# Mutating a nanobody against a 5-formyltetrahydrofolate cyclo-ligase

The nanobody covered a surface built mostly from loops and strands, with helices contributing charged and aromatic side chains. That surface belonged to a 5-formyltetrahydrofolate cyclo-ligase from unclassified Gammaproteobacteria, possibly one domain of the protein. All structures and binding effects described here were computed, and none were measured.

Target sequence: MTKKEARNNIKRHFSNLSTKQKINLDSKILKNFKKFIDTSKYQKIGSYFSLNNEVSTKGLNEYLDEKGINIFLPKISEVKNNKKLNFLEYSREDSLIENEYSVLEPSKRMNEIEIKDLDLILIPLRAVNKNLFRLGYGGGFYDFSLSGIKPIKCLGLGYEFQIVNDLDIEPHDLKLGGLITPEGYFKNAL

Starting nanobody: QVQLQESGGGLVQPGGSLRLSCAASGSLDDLVNMGWYRQTPGNQRELVATINNDEYTYYADSLKGRFTISRENAENTVYLQMNSLKPEDTAIYYCKYATIDDEGRFPEYWGQGTQVTVSS

Co-folded model of the target and the binder:
């Protein structure tokens, strides 16, 4: 299956989810995160704000904040054509701003972190194969920014229908160290 | 293709309230953000408020506390509650839906605008 075909198929699956169904799936992912991820090992976690066709991190970000874990959110580079994401510290008391791409991000930049210093990075995805290679949204931001980061730091969040067995993979595609779905937690290739 | 339908504008006295709504129809994939902008004659559109898919919000500093943005996911609808209206709030209010495509571009969609008039 080509990357274009996979993206189209996954968008179709999302369009068939009701709001209630999606909330239920996201709740199951949060339960599995709490069950399988020992947060006492982590102080600094890269997270994200979800698009409508992604696993929502709203509940997960609140949980991590309640645990006293420092959450960092991706910021698109202000240098044009630069795909590198910077990660900025976020707390629920911080102001957000809209950037030039209409993406909300933290307004303060005092606590930018080098990606290598994150303990764990939560990764949104369009699709993933059984070997945990990730397909994103085509911009390549995570693939570029996490080049050279050990897969064990990269934790994908996805629904079962986002697992695509015959997905075409390129050398630069991001490999995840694990995947949380509504059904469970999957480490390494199965 | 996304189409936006705004409603809720009109004439109101100072100190009054209005609630704007904007409903999106068509295929609304990969939604990043929704928001309200306003424009007076001879001026550029200015941001009023935005809300993302996880319901995090941003407000223009001068409007914070008087205006509240909210959304209804089941109907792809965004709302702007405007309280304590002042004559300087008189403007055409536009809704915007911002998206991301499969090539990493950020297309935007705009409504036709709804007039809010606060009598002086």
């Amino acid at each position: 299956m080509t990357k274009k075909e996979a993206r189209n198929n996954i968008k179709r699956h999302f369009s068939n989810l009701s709001t209630k169904q999606k909330i239920n799936l996201d709740s199951k992912i949060l339960k599995n995160f709490k069950k399988f991820i020992d947060t006492s090992k982590y102080q600094k976690i890269g997270s994200y704000f979800s698009l409508n066709n992604e696993v929502s991190t709203k509940g997960l970000n609140e949980y991590l904040d309640e645990k006293g874990i420092n959450i960092f959110l991706p910021k698109i580079s202000e240098v044009k054509n630069n795909k590198k994401l910077n990660f900025l510290e976020y707390s629920r008391e911080d102001s957000l701003i809209e950037n030039e791409y209409s993406v909300l991000e933290p307004s303060k930049r005092m606590n930018e972190i080098e990606i290598k210093d994150l303990d764990l990075i939560l990764i949104p995805l369009r699709a993933v194969n059984k070997n945990l290679f990730r397909l994103g949204y085509g911009g390549g931001f995570y693939d570029f920014s996490l080049s050279g980061i050990k897969p064990i730091k990269c934790l994908g969040l996805g629904y079962e229908f986002q697992i695509v067995n015959d997905l075409d993979i390129e050398p630069h595609d991001l490999k995840l160290g694990g995947l949380i779905t509504p059904e469970g937690y999957f480490k390494n290739a199965l | 293709q996304v189409q936006l339908q705004e409603s809720g504008g009109g004439l109101v006295q100072p100190g009054g309230s209005l609630r704007l709504s904007c409903a999106a129809s068509g295929s609304l994939d990969d939604l990043v953000n929704m928001g309200w902008y306003r424009q007076t004659p001879g001026n550029q559109r200015e941001l009023v408020a935005t809300i993302n898919n996880d319901e995090y919000t941003y407000y223009a500093d001068s409007l914070k506390g008087r205006f509240t943005i909210s959304r209804e996911n089941a109907e792809n609808t965004v709302y702007l509650q405007m309280n304590s209206l002042k004559p300087e709030d008189t403007a055409i209010y536009y809704c915007k839906y911002a998206t991301i495509d499969d090539e990493g571009r950020f297309p935007e969609y705009w409504g036709q605008g709804t007039q809010v008039t606060v009598s002086s």

Residues are numbered sequentially along each chain, without an antibody numbering scheme. Each mutant was compared with the parent, meaning the best design up to that point.

## 1. Positions 102 and 106

The first mutant changed CDR3 with D to R at position 102 and F to D at position 106. In the parent, D102 lay against target R7 and formed salt bridges with K11 and R126, while F106 packed against target I76 and Y101.

The mutant ranked far lower, and neither new residue could be placed reliably. A positive charge among basic residues and a carboxylate in a hydrophobic site were both plausible causes, but this mutant could not separate them.

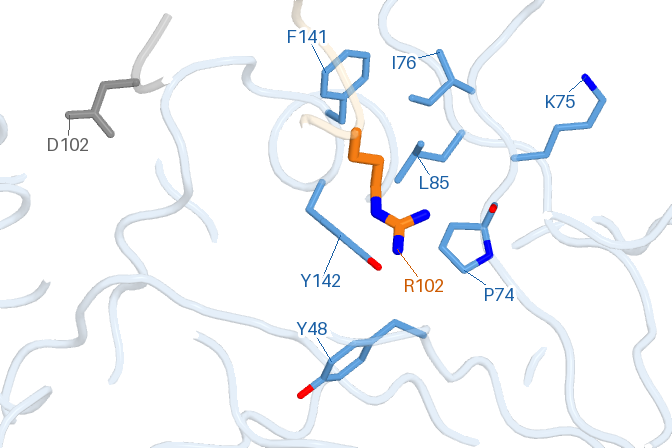
D to R at position 102, overlaid on the parent's pose near target Y48, I76, F141 and Y142, with the old side chain gray, the new one orange and the target blue. Dashes in these pictures mark polar contacts in a single prediction; only those that persist from model to model count as bonds in the text.

## 2. Positions 33 and 96

N to Q at position 33 in CDR1 was paired with K to V at position 96 in CDR3. Both original residues hydrogen-bonded to target S102 and engaged target E98, N33 through a hydrogen bond and K96 through a salt bridge.

The pair was predicted to destabilize the complex. Q33 bonded instead to target E105 and the backbone of V103 and L104, and V96 rested on L104. Nanobody Y37 also lost its bond to E98, so the new contacts probably failed to repay the loss of that acid's partners.

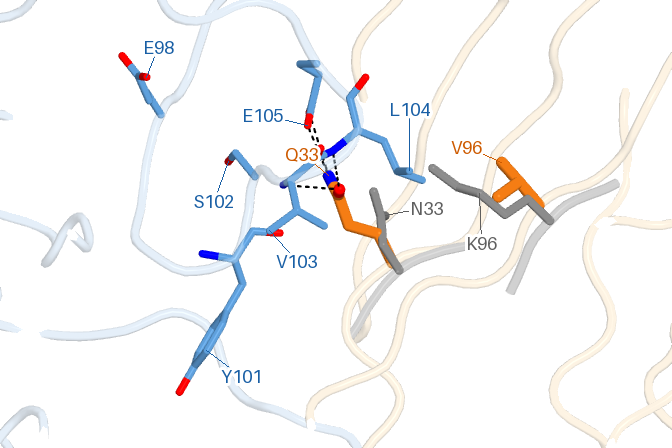
N to Q at position 33 and K to V at position 96, with target E98, S102, L104 and E105.

## 3. Positions 28 and 54

This mutant carried L to R at position 28 in CDR1 and D to S at position 54 in CDR2. L28 had no persistent target contact, whereas D54 hydrogen-bonded to target S50 and S56 and lay against K58.

The result was inferior by the score. R28 bonded to target K11 through its backbone, and S54 kept the bonds to S50 but lost S56 and K58. The shorter, uncharged serine was a plausible cause, although position 28 could have contributed.

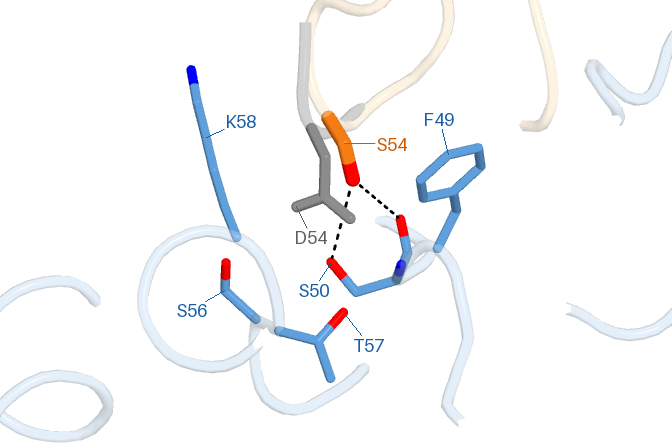
D to S at position 54, with target S50, S56 and K58.

## 4. Positions 28 and 54

The same sites received L to S at position 28 and D to H at position 54. These replaced the uninvolved leucine and the aspartate that touched target S50, S56 and K58.

The combination was computed to be strongly unfavorable. S28 only grazed target K11 and N53. H54 bonded to S50 and packed against F49 and K58 but missed S56, while nanobody L31 lost its hold on target N52. A bulky ring without negative charge may have disturbed both CDR2 and its neighboring loop.

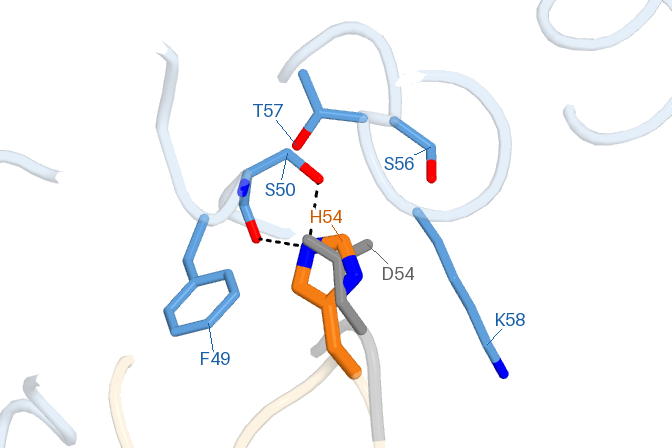
D to H at position 54, with target F49, S50, S56 and K58.

## 5. Positions 50 and 98

T to N at position 50 in CDR2 came with A to L at position 98 in CDR3. T50 had only marginal contact with target E98 and L104, as did A98 with target S102.

The ranking was essentially unchanged, and the parent was retained. N50 hydrogen-bonded to target E98 and touched L104, while L98 packed against target S102 and V103. Nanobody N33 gave up its bond to E98 and its packing on S102, suggesting that contacts had merely changed hands.

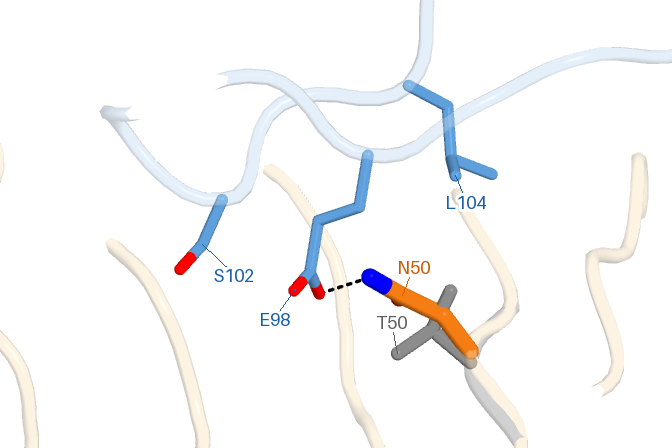
T to N at position 50, with target E98, S102 and L104.

## 6. Position 58

Y to F at position 58 removed a hydroxyl from a CDR2 ring that rested on target L96 and I97.

The mutation was computed to be about neutral and was not kept. F58 touched the same residues, so the hydroxyl apparently mattered little on this hydrophobic patch.

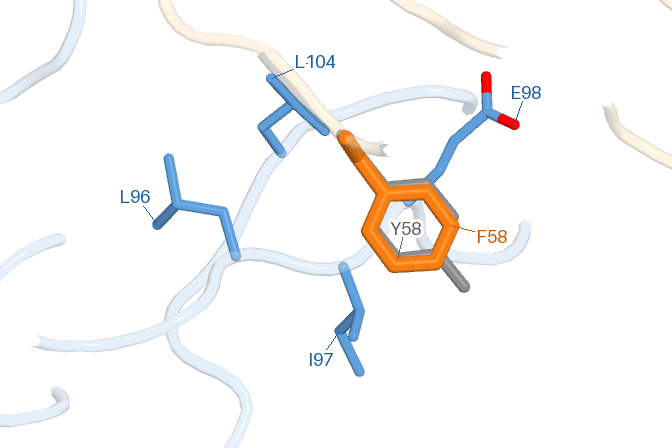
Y to F at position 58, with target L96, I97 and L104.

## 7. Position 100

I to N at position 100 put a polar side chain in CDR3, where the isoleucine had brushed target L51.

This was expected to reduce affinity. N100 touched L51 just as lightly, so the contacts did not explain the decline. An amide may simply have been a poorer neighbor for leucine.

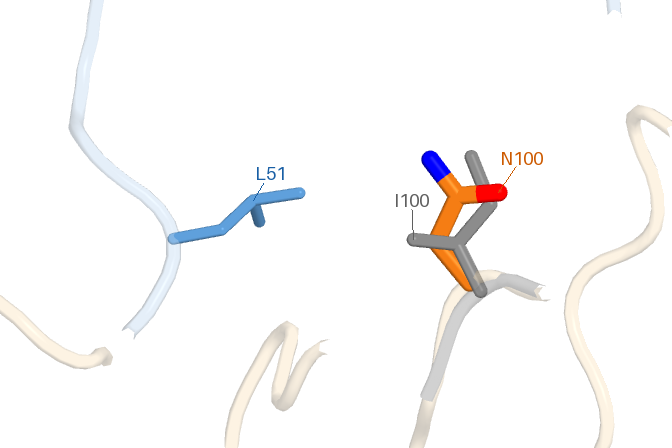
I to N at position 100, with target L51.

## 8. Position 50

T to F at position 50 introduced an aromatic ring at the threonine that lay just within reach of target E98 and L104.

The mutant ranked lower. F50 pressed against E98, and nanobody N33 lost its bond to that acid. The earlier N50 mutant had lost the same bond but supplied a replacement. Phenylalanine could not, and probably crowded the carboxylate without compensation.

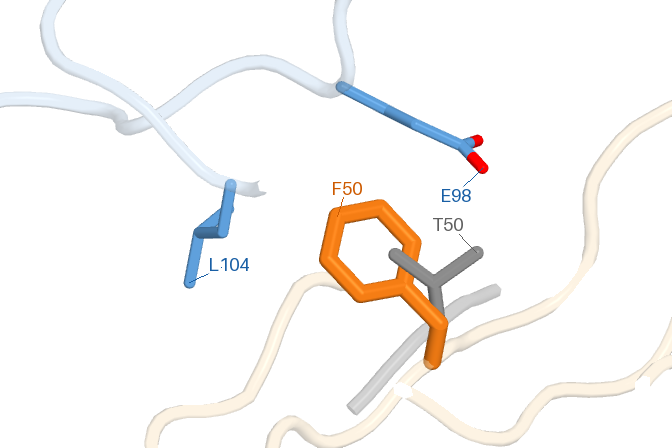
T to F at position 50, with target E98 and L104.

## 9. Positions 33 and 100

N to R at position 33 was combined with I to L at position 100. N33 bonded to target E98 and the S102 backbone, and I100 skimmed target L51.

Together they were computed to be unfavorable. R33 nevertheless formed a salt bridge with E98, kept the S102 backbone bond and reached target L104, while L100 packed against L51. These contacts offered no clear explanation, and neither mutation could be singled out.

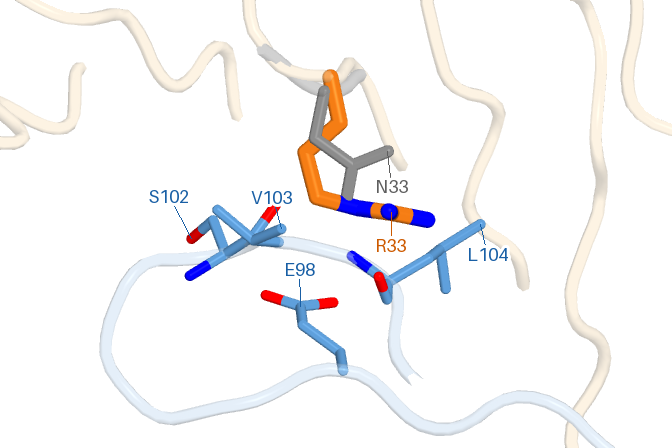
N to R at position 33, with target E98, S102 and L104.

## 10. Positions 29 and 103

Two acids were removed by D to A at position 29 in CDR1 and E to Q at position 103 in CDR3. D29 had faint contacts with target K11, N52 and N53, and E103 with target G138 and G139.

The mutant was far inferior by the score, and its binding geometry was uncertain. Such light contacts did not account for so large a drop. One or both acids may have supplied longer-range attraction to the target's basic residues.

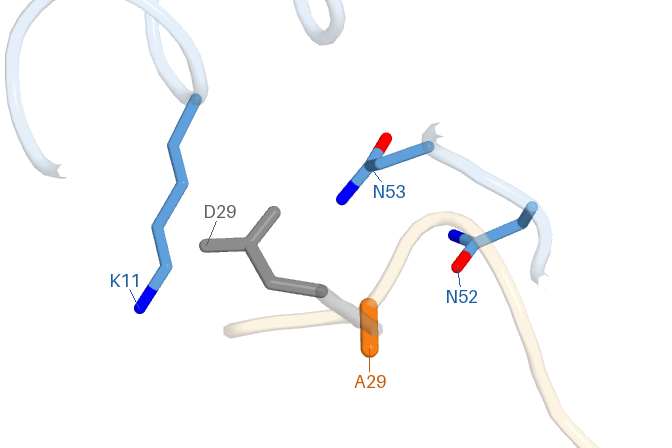
D to A at position 29, overlaid on the parent's pose with target K11, N52 and N53.

## 11. Position 54

D to S at position 54 was tested alone, again replacing the aspartate that contacted target S50, S56 and K58.

It was predicted to destabilize the complex. S54 held only S50, and nanobody N53 lost a bond to that same target serine. The mutation was thus costly without any change at position 28, probably because serine lacked both reach and charge.

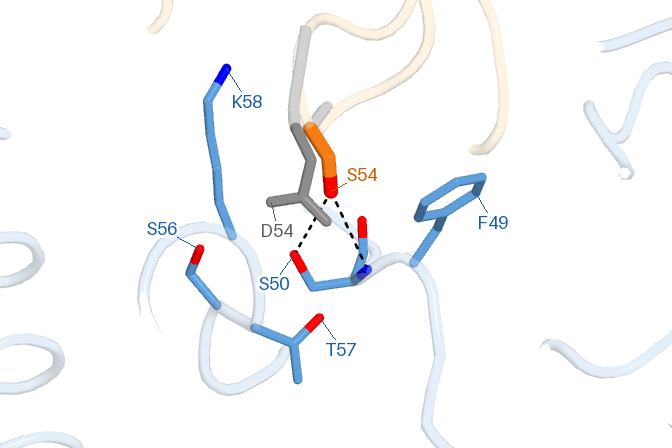
D to S at position 54, with target S50, S56 and K58.

## 12. Position 58

Y to V at position 58 exchanged the ring lying on target L96 and I97 for a small, branched side chain.

The mutant was superior by the score and became the parent. V58 preserved both contacts and added target L104. Since phenylalanine had made no difference, the gain likely came from a compact shape that fitted among these aliphatic residues better than a ring.

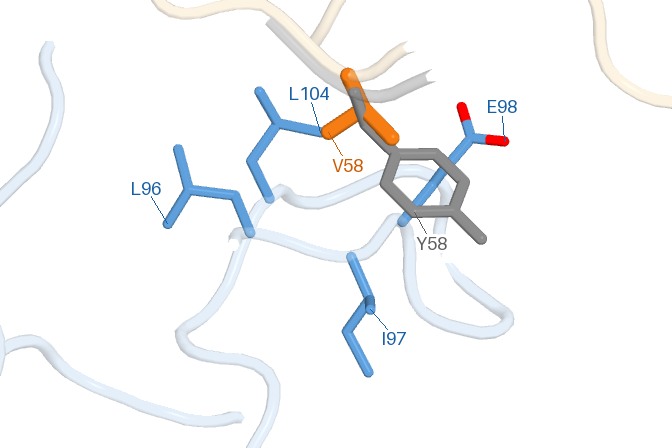
Y to V at position 58, with target L96, I97 and L104.

## 13. Position 54

On the V58 parent, D to E at position 54 lengthened the acid that contacted target S50, S56 and K58.

The two designs ranked about level, so the parent stayed. E54 maintained those partners and added bonds to the backbone of target T57 and K58. Keeping the carboxylate seemed sufficient, and the extra bonds may have been offset by the cost of ordering a longer side chain.

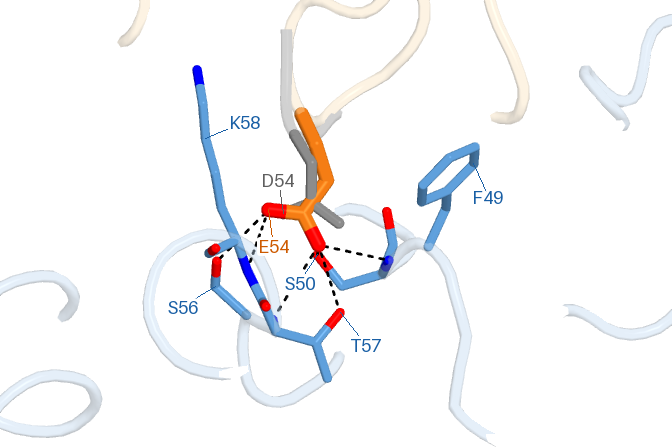
D to E at position 54, with target S50, S56, T57 and K58.

## 14. Position 96

K to L at position 96 replaced the lysine that formed a salt bridge with target E98 and a hydrogen bond with S102.

The change was expected to reduce affinity. L96 scarcely reached either residue and could make neither polar interaction. As with the earlier V96 mutant, the likely problem was the missing positive partner for E98.

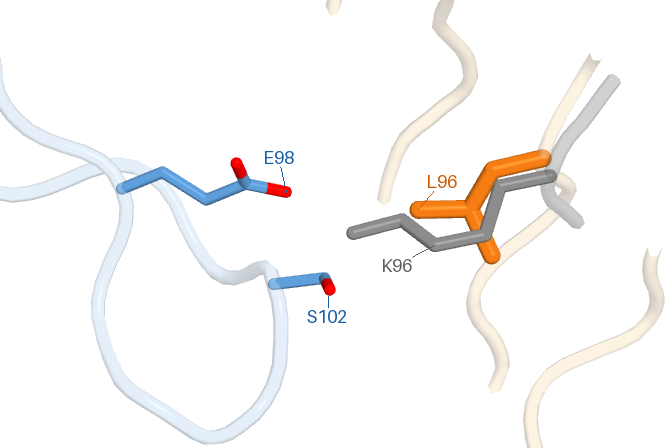
K to L at position 96, with target E98 and S102.

## 15. Position 106

F to E at position 106 put an acid in place of the ring packed against target I76 and Y101.

This was predicted to destabilize the complex severely. E106 still touched Y101 but lost I76. A carboxylate probably could not replace the ring's nonpolar surface, which also made D106 a plausible contributor to the first mutant's decline.

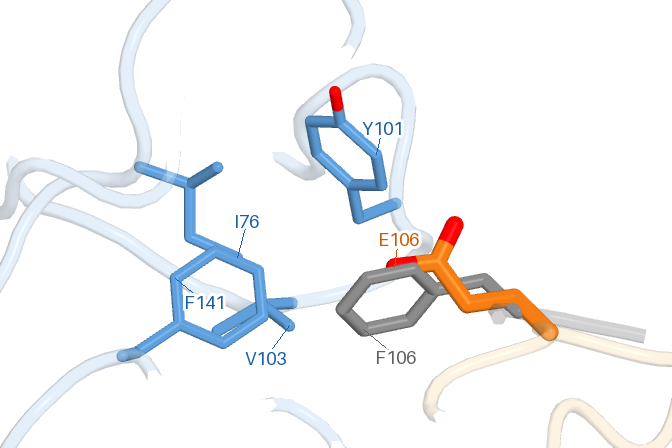
F to E at position 106, with target I76, Y101 and F141.

## 16. Position 54

D to H at position 54 was tested alone, removing the carboxylate beside target S50, S56 and K58.

The mutant ranked far lower. H54 again bonded to S50 and lay against F49 and K58 without reaching S56, and nanobody L31 again lost target N52. Histidine was therefore enough to produce a large penalty, probably by adding bulk as well as removing charge.

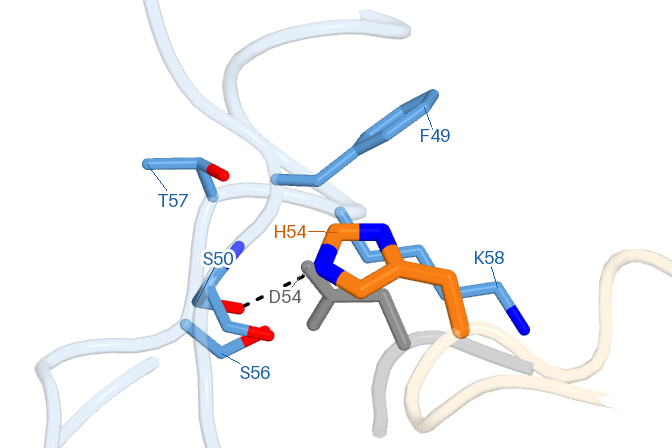
D to H at position 54, with target F49, S50, S56 and K58.

## 17. Positions 54 and 99

D to E at position 54 was joined by T to I at position 99 in CDR3. D54 engaged target S50, S56 and K58, while T99 had no lasting target contact.

The pair was computed to be roughly neutral and was not carried forward. E54 extended its hydrogen bonds to target T57, although nanobody E55 lost its salt bridge with K58. I99 stayed clear of the target, consistent with its adding little to the glutamate mutation.

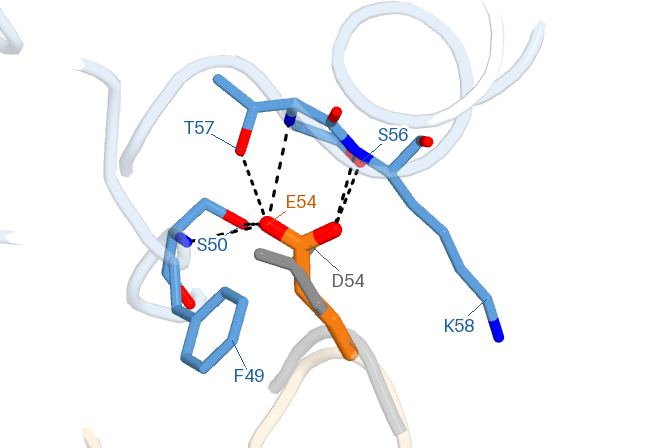
D to E at position 54, with target S50, S56, T57 and K58.

## 18. Positions 30 and 54

D to G at position 30 in CDR1 accompanied D to E at position 54. D30 packed against target L51, N53 and Y137, hydrogen-bonded to N53 and formed a salt bridge with R126. D54 had its usual partners, target S50, S56 and K58.

The combination was expected to enhance affinity, and both mutations were kept. E54 bonded across target S50, S56, T57 and K58. The G30 backbone bonded to target N52 and Y137, while nanobody L28 gained a backbone bond to N52 and D29 engaged target K11 and N53.

Because E54 alone had been neutral, the gain pointed to glycine, perhaps by letting CDR1 settle closer to the target. G30 was never tested without E54, however, so it may have depended on that partner.

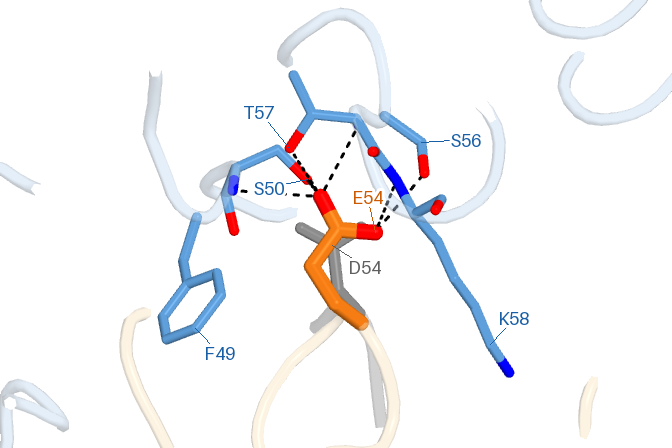
D to E at position 54, with target F49, S50, S56, T57 and K58.

## The final design and what the target favored

The best design carried G30, E54 and V58. It ranked far higher than the starting nanobody, and its interface was predicted with confidence.

Final nanobody: QVQLQESGGGLVQPGGSLRLSCAASGSLDGLVNMGWYRQTPGNQRELVATINNEEYTVYADSLKGRFTISRENAENTVYLQMNSLKPEDTAIYYCKYATIDDEGRFPEYWGQGTQVTVSS

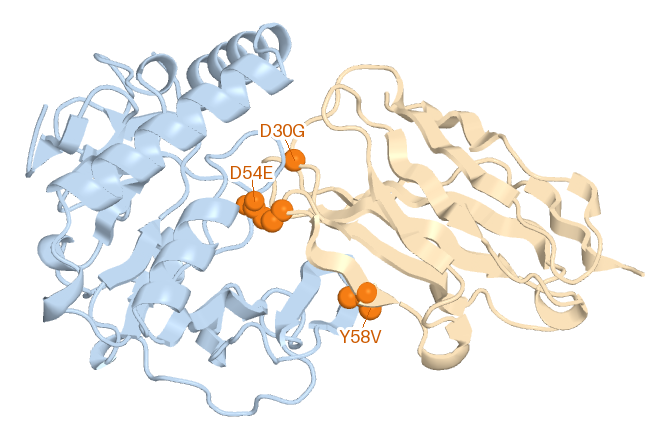
The final complex, with the target pale blue, the nanobody pale orange and the side chains that differ from the start shown as orange spheres.

The predictions favored an acid at nanobody position 54, either D or E, facing target S50, S56 and K58. They favored K96 opposite target E98, supported by N33 and Y37. Hydrophobic packing was best served by compact V58 against target L96, I97 and L104, and by aromatic F106 against target I76, Y101 and F141.

In the final model, nanobody D102 formed salt bridges with target R7, K11 and R126, and D29 also paired with R126, though neither acid had been mutated alone. Alongside E54, glycine was favored at position 30, where the CDR1 backbone bonded to target N52 and Y137.

The predictions argued against serine or histidine at position 54, a hydrophobic replacement for K96, an acid at 106, phenylalanine at 50 and asparagine at 100. Overall, they favored matching charges and well-fitted shapes, since extra contacts alone often brought no gain.